Side-chain swaps in a minibinder against a DUF192 domain-containing protein

The starting design was a minibinder of 67 residues, modelled with its N-terminal loop lying along the target and several of its strands resting on the target's surface. That target was a DUF192 domain-containing protein from Cyanophyceae. All structures and effects on binding described here came from computed models of the complex, and none was measured.

Target sequence: MLLAASVGCTNPQTIAPTPTDTSPGSDNPALSSPPHNSLELEADDTPTEPDDTASNATTNLGQQLPITAKTTLGGKEIFLEVAATPAQQALGLMYRDALPDDRGMVFPMNPPRPVRFWMMNVPVALDMVFVYQGQIQYIAAEVPPCIADPCPTYGPDNQLIDHVIELRAGRAAELGLQVGDAVEILPID

Starting design: GLYDFDYYAEVEVDGQPVLLGVREDNVLLADPNGVPVSKELVEELMEKYKDNPKVQEVLRKALEILQ

Predicted starting complex, target first:
Amino acid sequence: MLLAASVGCTNPQTIAPTPTDTSPGSDNPALSSPPHNSLELEADDTPTEPDDTASNATTNLGQQLPITAKTTLGGKEIFLEVAATPAQQALGLMYRDALPDDRGMVFPMNPPRPVRFWMMNVPVALDMVFVYQGQIQYIAAEVPPCIADPCPTYGPDNQLIDHVIELRAGRAAELGLQVGDAVEILPID
Amino acid sequence: GLYDFDYYAEVEVDGQPVLLGVREDNVLLADPNGVPVSKELVEELMEKYKDNPKVQEVLRKALEILQ
Repeated sequence: MLLAASVGCTNPQTIAPTPTDTSPGSDNPALSSPPHNSLELEADDTPTEPDDTASNATTNLGQQLPITAKTTLGGKEIFLEVAATPAQQALGLMYRDALPDDRGMVFPMNPPRPVRFWMMNVPVALDMVFVYQGQIQYIAAEVPPCIADPCPTYGPDNQLIDHVIELRAGRAAELGLQVGDAVEILPID
Repeated sequence: GLYDFDYYAEVEVDGQPVLLGVREDNVLLADPNGVPVSKELVEELMEKYKDNPKVQEVLRKALEILQ
């Protein structure tokens, strides 16, 4: 007796990294914020001089925080700006160009708690790595800039997080990072 | 960056757009130039934005905390 094969293909096939777009309660006043960048501060086309474009030539539009931590991810050393205060954590990488491959920003959560991250006023895509007790809990990969209010938020639901690391978009995949990987964040002297 | 606000508004301070956020008993200003939030700044913004009810509500919450 042949049983009819019931092929219930309810495979929720998701290839996409799915941000769980769980909006926090929508009490937010909805001012339209400009998505970044209609303000072109033009790339200053100073020709060839040897560049010392020194540094502050572009009028540093975002915060630059001390690089006082490091971690090894996927066998590569990553140097971390530390966003320690609430204002620094809210500002994050707003108004900043893409991070170099060996850089990131770390957000310590003291005490550990569930957190949501967003891309308001961040002009480049980012990878977000959520850590608890030295292990990666969640990765939001290649998170795009927010171009319209309200901005989506990212992060695992109902998990304690003690650090978040933001990297250039695509870097987590290049480093082979996965949920469950060990992460150790160390101070730099 | 971190999204940790009950209320927020984008306002202009010294010609620059900045984010003012309110969570429970904290007020913060996410300003790349590091301008600190103060009661006086919030009062100034309340006059500047007096015709914007959504921004007024956020500023009123901030003023309650800063008093």

The binder's Gly1, Leu2 and Tyr3 made main-chain hydrogen bonds with target Trp118, Gln89 and Arg116, respectively, and its Asp4 formed a salt bridge with target Arg113. Binder Tyr3, Phe5, Tyr8 and Leu19 gathered around target Trp118. In the binder's third strand, Leu28 and Ala30 leaned on a target helix bearing Pro86, Ala90 and Leu91, while binder Pro32 met target Gly62, Leu91 and Tyr95. Each mutant was made from the best design so far, called the parent, and compared with it.

The swap of Leu19 to Arg gave an estimated affinity lower than the parent's. The leucine, in the binder's second strand, had rested against target Trp118, and the mutant could not be placed reliably on the target. A charged group was probably a poor substitute for a hydrocarbon side chain beside that indole ring. Leu19 was kept.

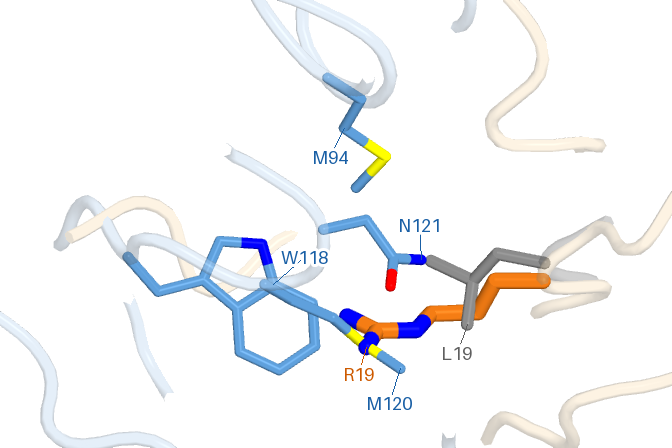
Leu19 to Arg, overlaid on the parent's pose, with the old side chain in gray, the new one in orange and target Met94, Trp118, Met120 and Asn121 in blue. These views use one predicted model apiece and draw its polar contacts as dashes; only those that persist from model to model count as bonds in the text.

With Ala9 changed to Pro, predicted binding trailed far behind that of the parent. Ala9 had no consistent contact with the target, and the mutant's placement was uncertain, so contacts did not explain the loss. Proline lacks an amide hydrogen and restricts the backbone, and it may have distorted the first strand, which presented the neighbouring Tyr8 to target Trp118 and Met120. The swap was dropped.

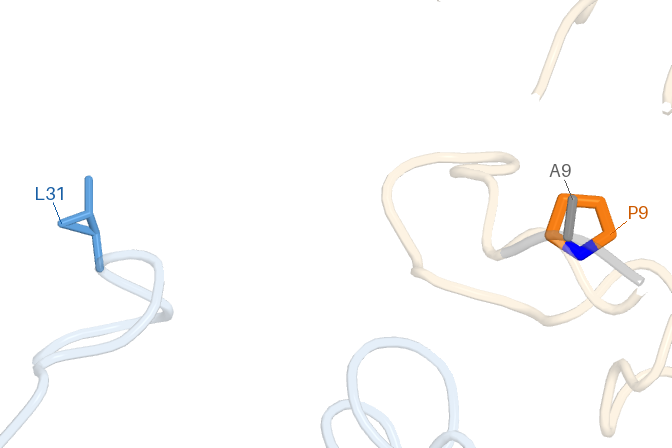
Ala9 to Pro, with target Leu31.

A binder carrying Gly1 to Ile, Asp6 to Arg and Asp31 to Leu was predicted to underperform the parent by a wide margin. In the parent, Gly1 had bonded to the backbone of target Trp118, Asp6 had made no lasting contact, and Asp31 had only grazed target Leu91. No dependable arrangement emerged for the mutant. Crowding at the N-terminus or the change in charge could have been responsible, but the swaps could not be judged separately, and all were discarded.

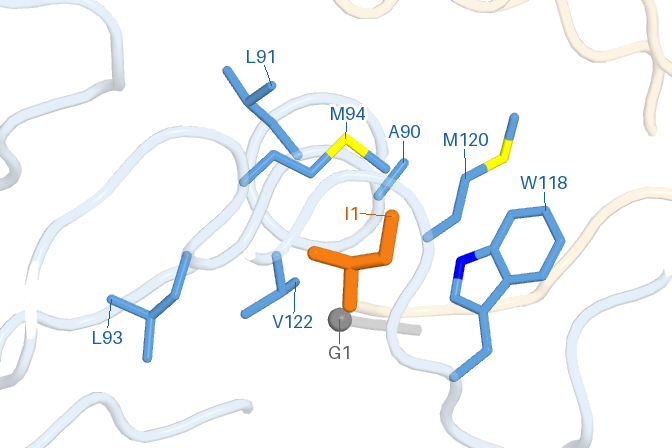
Gly1 to Ile, overlaid on the parent's pose, among target residues including Leu91, Met94, Trp118 and Val122.

When Tyr3 was changed to Trp, the mutant was expected to bind much less strongly than the parent. Besides its backbone bond, this loop tyrosine had lain against target Arg116, Trp118 and Thr153. The tryptophan mutant had no well-defined position on the target, which suggested that a double ring was too large for the space. The parent stayed unchanged.

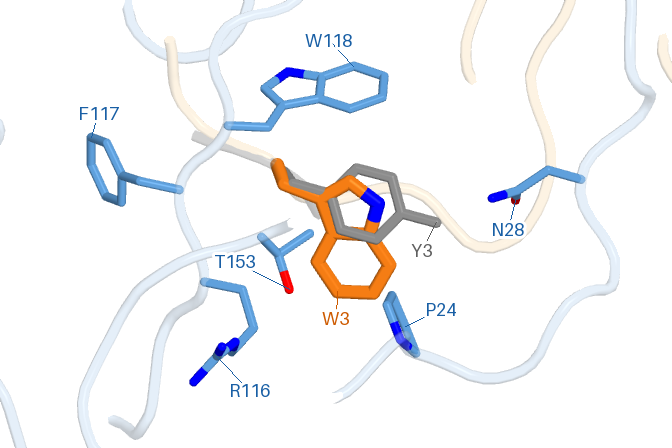
Tyr3 to Trp, overlaid on the parent's pose, near target Arg116, Phe117, Trp118 and Thr153.

For Leu19 to Lys, the estimated affinity was below the parent's, and the swap was not kept. Where leucine had touched target Trp118, the model offered no trustworthy placement for lysine. Two basic residues had now fared alike here, consistent with a site better suited to a nonpolar side chain.

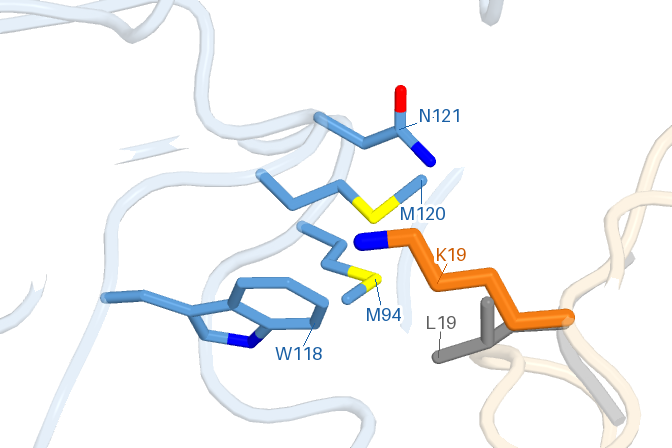
Leu19 to Lys, overlaid on the parent's pose, beside target Met94, Trp118, Met120 and Asn121.

Predicted binding by the Asp31 to Ser mutant surpassed that of the parent. Serine, like the aspartate before it, only brushed target Leu91 from its loop, but the binder shifted. Its Pro17 came against target Tyr95, while its Pro32 left that ring and its Ala30 left target Ala90 and Leu91. Removing a charge beside a hydrophobic residue may have helped, although the exchange of contacts did not clearly account for the gain. This mutant became the parent.

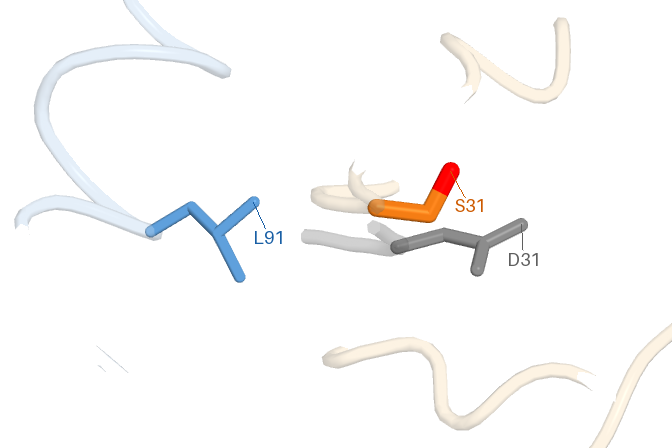
Asp31 to Ser, beside target Leu91.

The binder bearing Leu2 to Phe, Phe5 to Asp and Pro17 to Ala fell far short of the parent in modelled binding. Leu2 had nestled against target Gln89, Val115 and Phe117, Phe5 against target Ala90, and Pro17 against target Tyr95. The mutant's pose was too uncertain to interpret. Each swap altered a largely nonpolar contact, by adding bulk, adding charge or removing surface, so any of them might have done harm. None was retained.

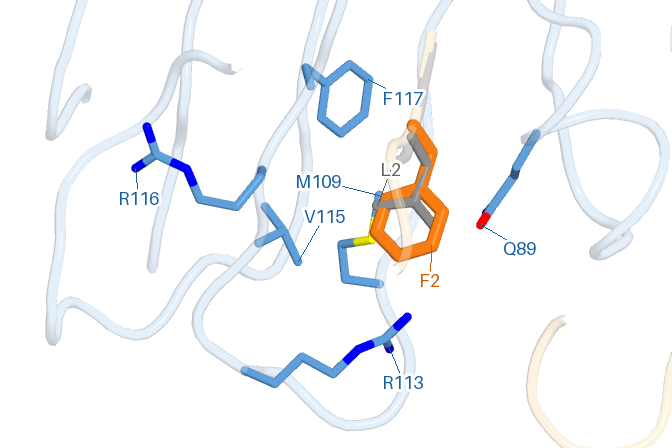
Leu2 to Phe, among target residues including Gln89, Met109, Val115 and Phe117.

With Tyr3 changed to Phe, the mutant was computed to bind more strongly than the parent. Phenylalanine preserved the main-chain bond to target Arg116 and the packing with target Trp118 and Thr153, though it no longer lay against the arginine. The ring therefore seemed to be the useful part, and the hydroxyl may have been costly to shield from water without a partner. Phe3 was carried forward alongside Ser31.

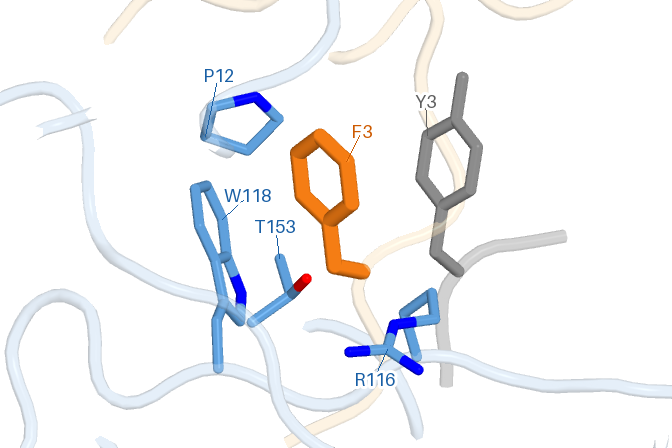
Tyr3 to Phe, with target Pro12, Arg116, Trp118 and Thr153.

The combination of Leu20 to Val, Asn33 to Lys and Glu44 to Lys had a higher estimated affinity than the parent. These positions lay in the second strand, a loop and the first helix, and none held a steady contact with the target before or after, leaving the gain without a direct explanation. The binder did shift, perhaps through altered internal packing or its more positive charge. No single swap could be credited, and all three passed into the new parent.

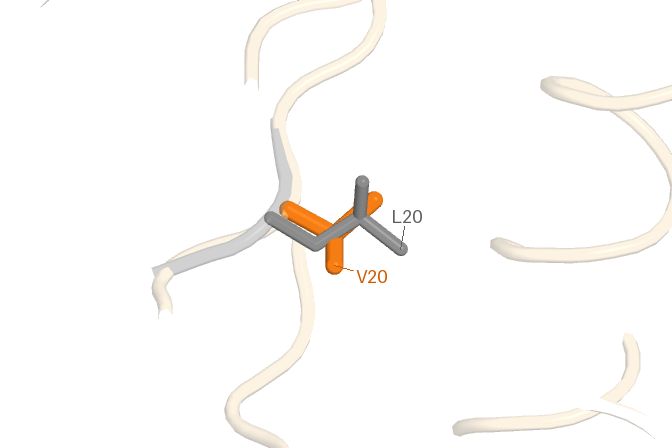
Leu20 to Val, with no target residue near enough to be drawn.

After the swaps Gly1 to Arg, Leu2 to Val and Lys54 to Asn, predicted binding lagged far behind the parent's. The binder took up a different pose, in which Arg1 hydrogen-bonded to the backbone of target Ala90, Leu91 and Met120 and lay along target Leu91, Met94 and Val122. Val2 touched target Phe107 in place of Val115, and Asn54, in the second helix, lost the salt bridge that lysine had made with target Asp149. The added contacts apparently did not offset the rearrangement or the losses, and the mutant was set aside.

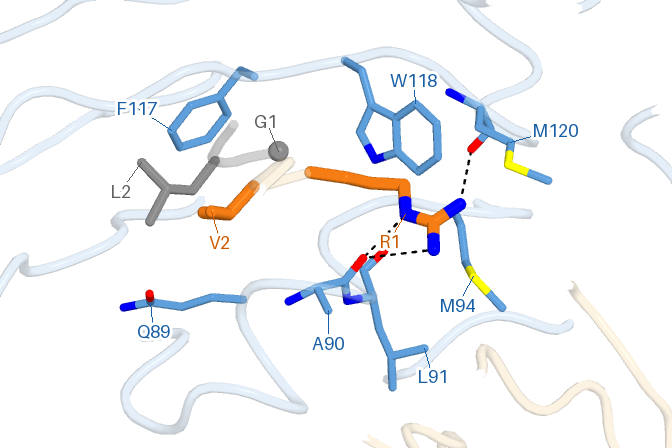
Gly1 to Arg and Leu2 to Val, among target residues including Gln89, Leu91, Met94, Phe117 and Trp118.

A binder with Gly1 to Gln, Pro17 to Leu and Ser31 to Trp was predicted to perform much worse than the parent. Gln1 reached into the target stretch from Leu91 to Met94 and added hydrogen bonds to target Leu93, Trp118 and Glu166. Leu17 made a backbone hydrogen bond to target Tyr95 in place of proline's packing, and Trp31 still scarcely met target Leu91. The binder moved, and its Ala30 parted from target Ala87. A side chain at position 1 may have displaced it, but the other swaps were equally open to suspicion. None was kept.

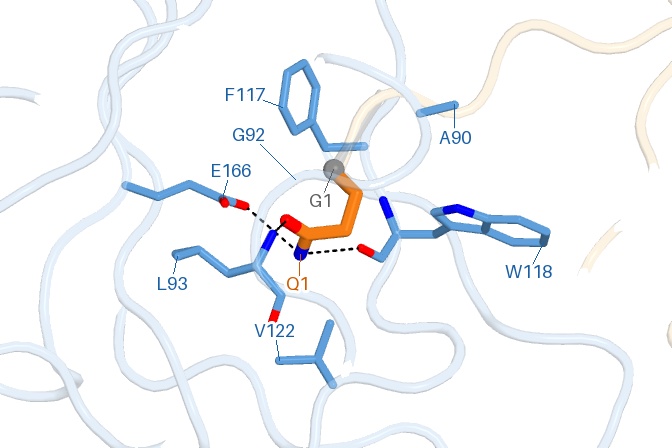
Gly1 to Gln, among target residues including Gly92, Leu93, Trp118, Val122 and Glu166.

The Leu28 to Ile mutant was expected to bind about as strongly as the parent. Both isomers sat against Pro86 and Ala87 of the target helix, and a shift in pose brought binder Phe5 against target Ala90. This patch seemed to accept either shape of aliphatic side chain. With no clear advantage to the swap, Leu28 remained.

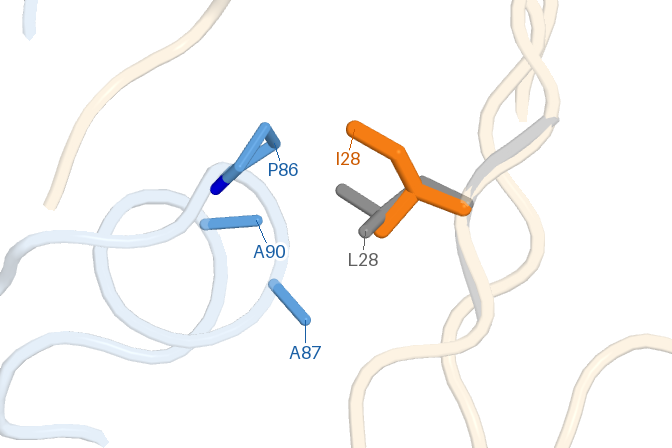
Leu28 to Ile, with the parent overlaid on the mutant's pose, beside target Pro86, Ala87 and Ala90.

Changing Phe3 to Ser put the estimated affinity far below the parent's. Serine retained the main-chain bond to target Arg116 and some contact with Trp118 but lost target Thr153, while binder Phe5 gained contact with target Ala90. The backbone bond thus appeared insufficient without a side chain large enough to fill the adjoining space. Phe3 was retained.

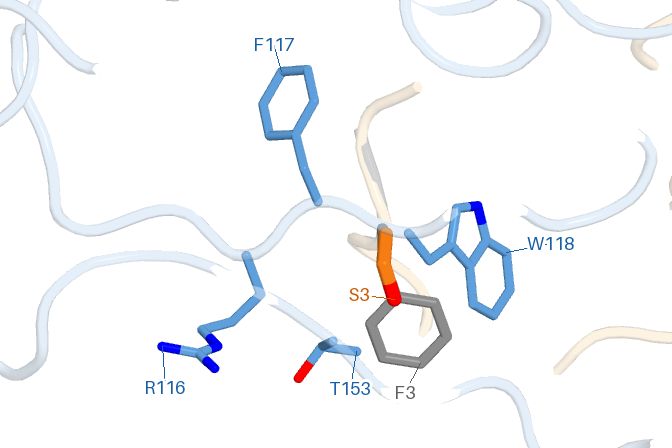
Phe3 to Ser, with target Arg116, Phe117, Trp118 and Thr153.

Modelled binding by the Leu19 to Gly mutant was far weaker than the parent's. In this parent, Leu19 only skimmed target Ala90, Met94, Trp118 and Met120. Glycine made no stable contact, the binder shifted, and its Ala30 lost target Ala87. Those light contacts may have mattered collectively, or glycine's flexibility may have loosened the strand. Taken with the arginine and lysine mutants, the result pointed to a need for nonpolar bulk, and leucine stayed.

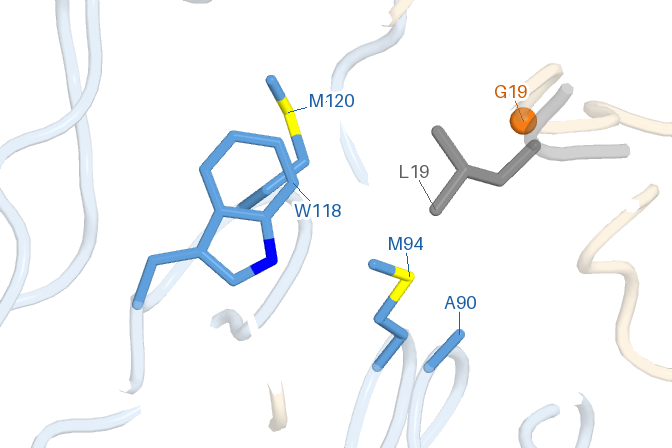
Leu19 to Gly, with target Ala90, Met94, Trp118 and Met120.

The binder carrying Phe3 to Ile, Gly21 to Leu and Ala30 to Pro greatly underperformed the parent in predicted binding. Ile3 kept the contacts of phenylalanine and added packing with target Arg116 and Phe117. Leu21 came lightly against target Ala90, which Pro30 now also touched. As the pose shifted, binder Leu2 and Tyr7 reached target Met109 and Ile15, respectively, but Gly1 lost its hydrogen bond to target Glu166 and Leu28 lost target Ala87. Loss of the aromatic ring or strain in the two altered strands could have outweighed the new contacts. All three swaps were rejected.

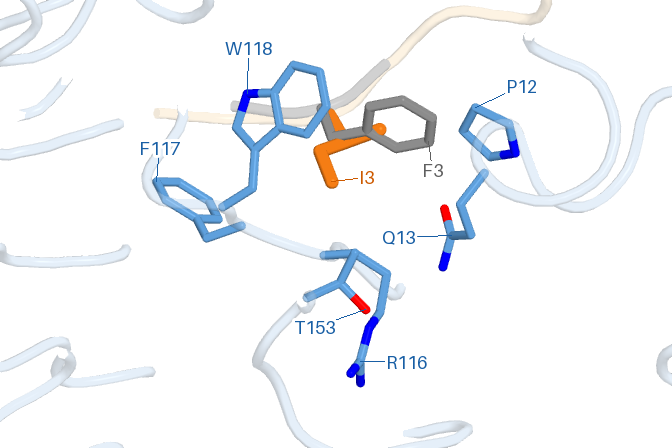
Phe3 to Ile, with the parent overlaid on the mutant's pose, near target Arg116, Phe117, Trp118 and Thr153.

The best design overall combined Tyr3 to Phe, Leu20 to Val, Asp31 to Ser, Asn33 to Lys and Glu44 to Lys. It was predicted to bind far better than the starting design, and its interface was modelled with confidence.

Final design: GLFDFDYYAEVEVDGQPVLVGVREDNVLLASPKGVPVSKELVEKLMEKYKDNPKVQEVLRKALEILQ

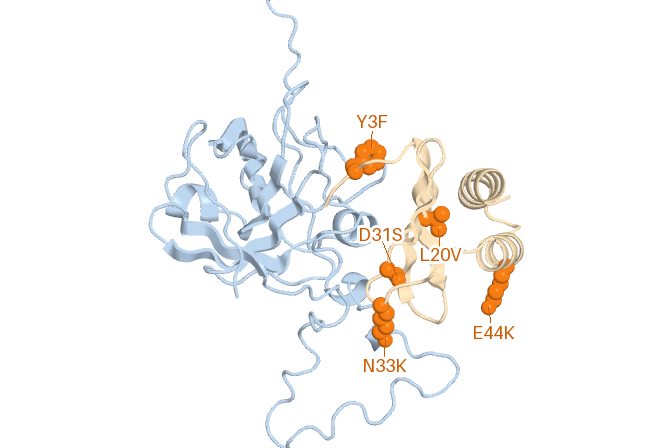
The whole final complex, with the target in pale blue, the binder in pale orange and the side chains that differ from the start as orange spheres.

For this target, the predictions favoured an N-terminal loop whose backbone paired with target Trp118, Gln89 and Arg116. That loop had glycine at position 1, also bonded to target Glu166, and leucine at position 2 against target Val115 and Phe117. Every mutant that changed either fared much worse, though always with other swaps present. Position 3 gave the clearest preference, a plain phenyl ring against target Trp118 and Thr153, with tyrosine less suitable and tryptophan or serine far less so.

Beyond that loop, the predictions favoured leucine at binder position 19, either leucine or isoleucine at 28, and small, neutral serine over aspartate at 31. The preferred model also set binder Tyr8 and Glu10 against target Met120, Ala30 against the target helix, and Pro17 and Pro32 against target Tyr95. Binder Asp4 and Lys54 formed salt bridges with target Arg113 and Asp149, although none of these supporting contacts was tested alone. The models argued against a positive charge or glycine at position 19, against proline at position 9 in the first strand, and against taking extra contacts as a gain when they came at the expense of existing ones.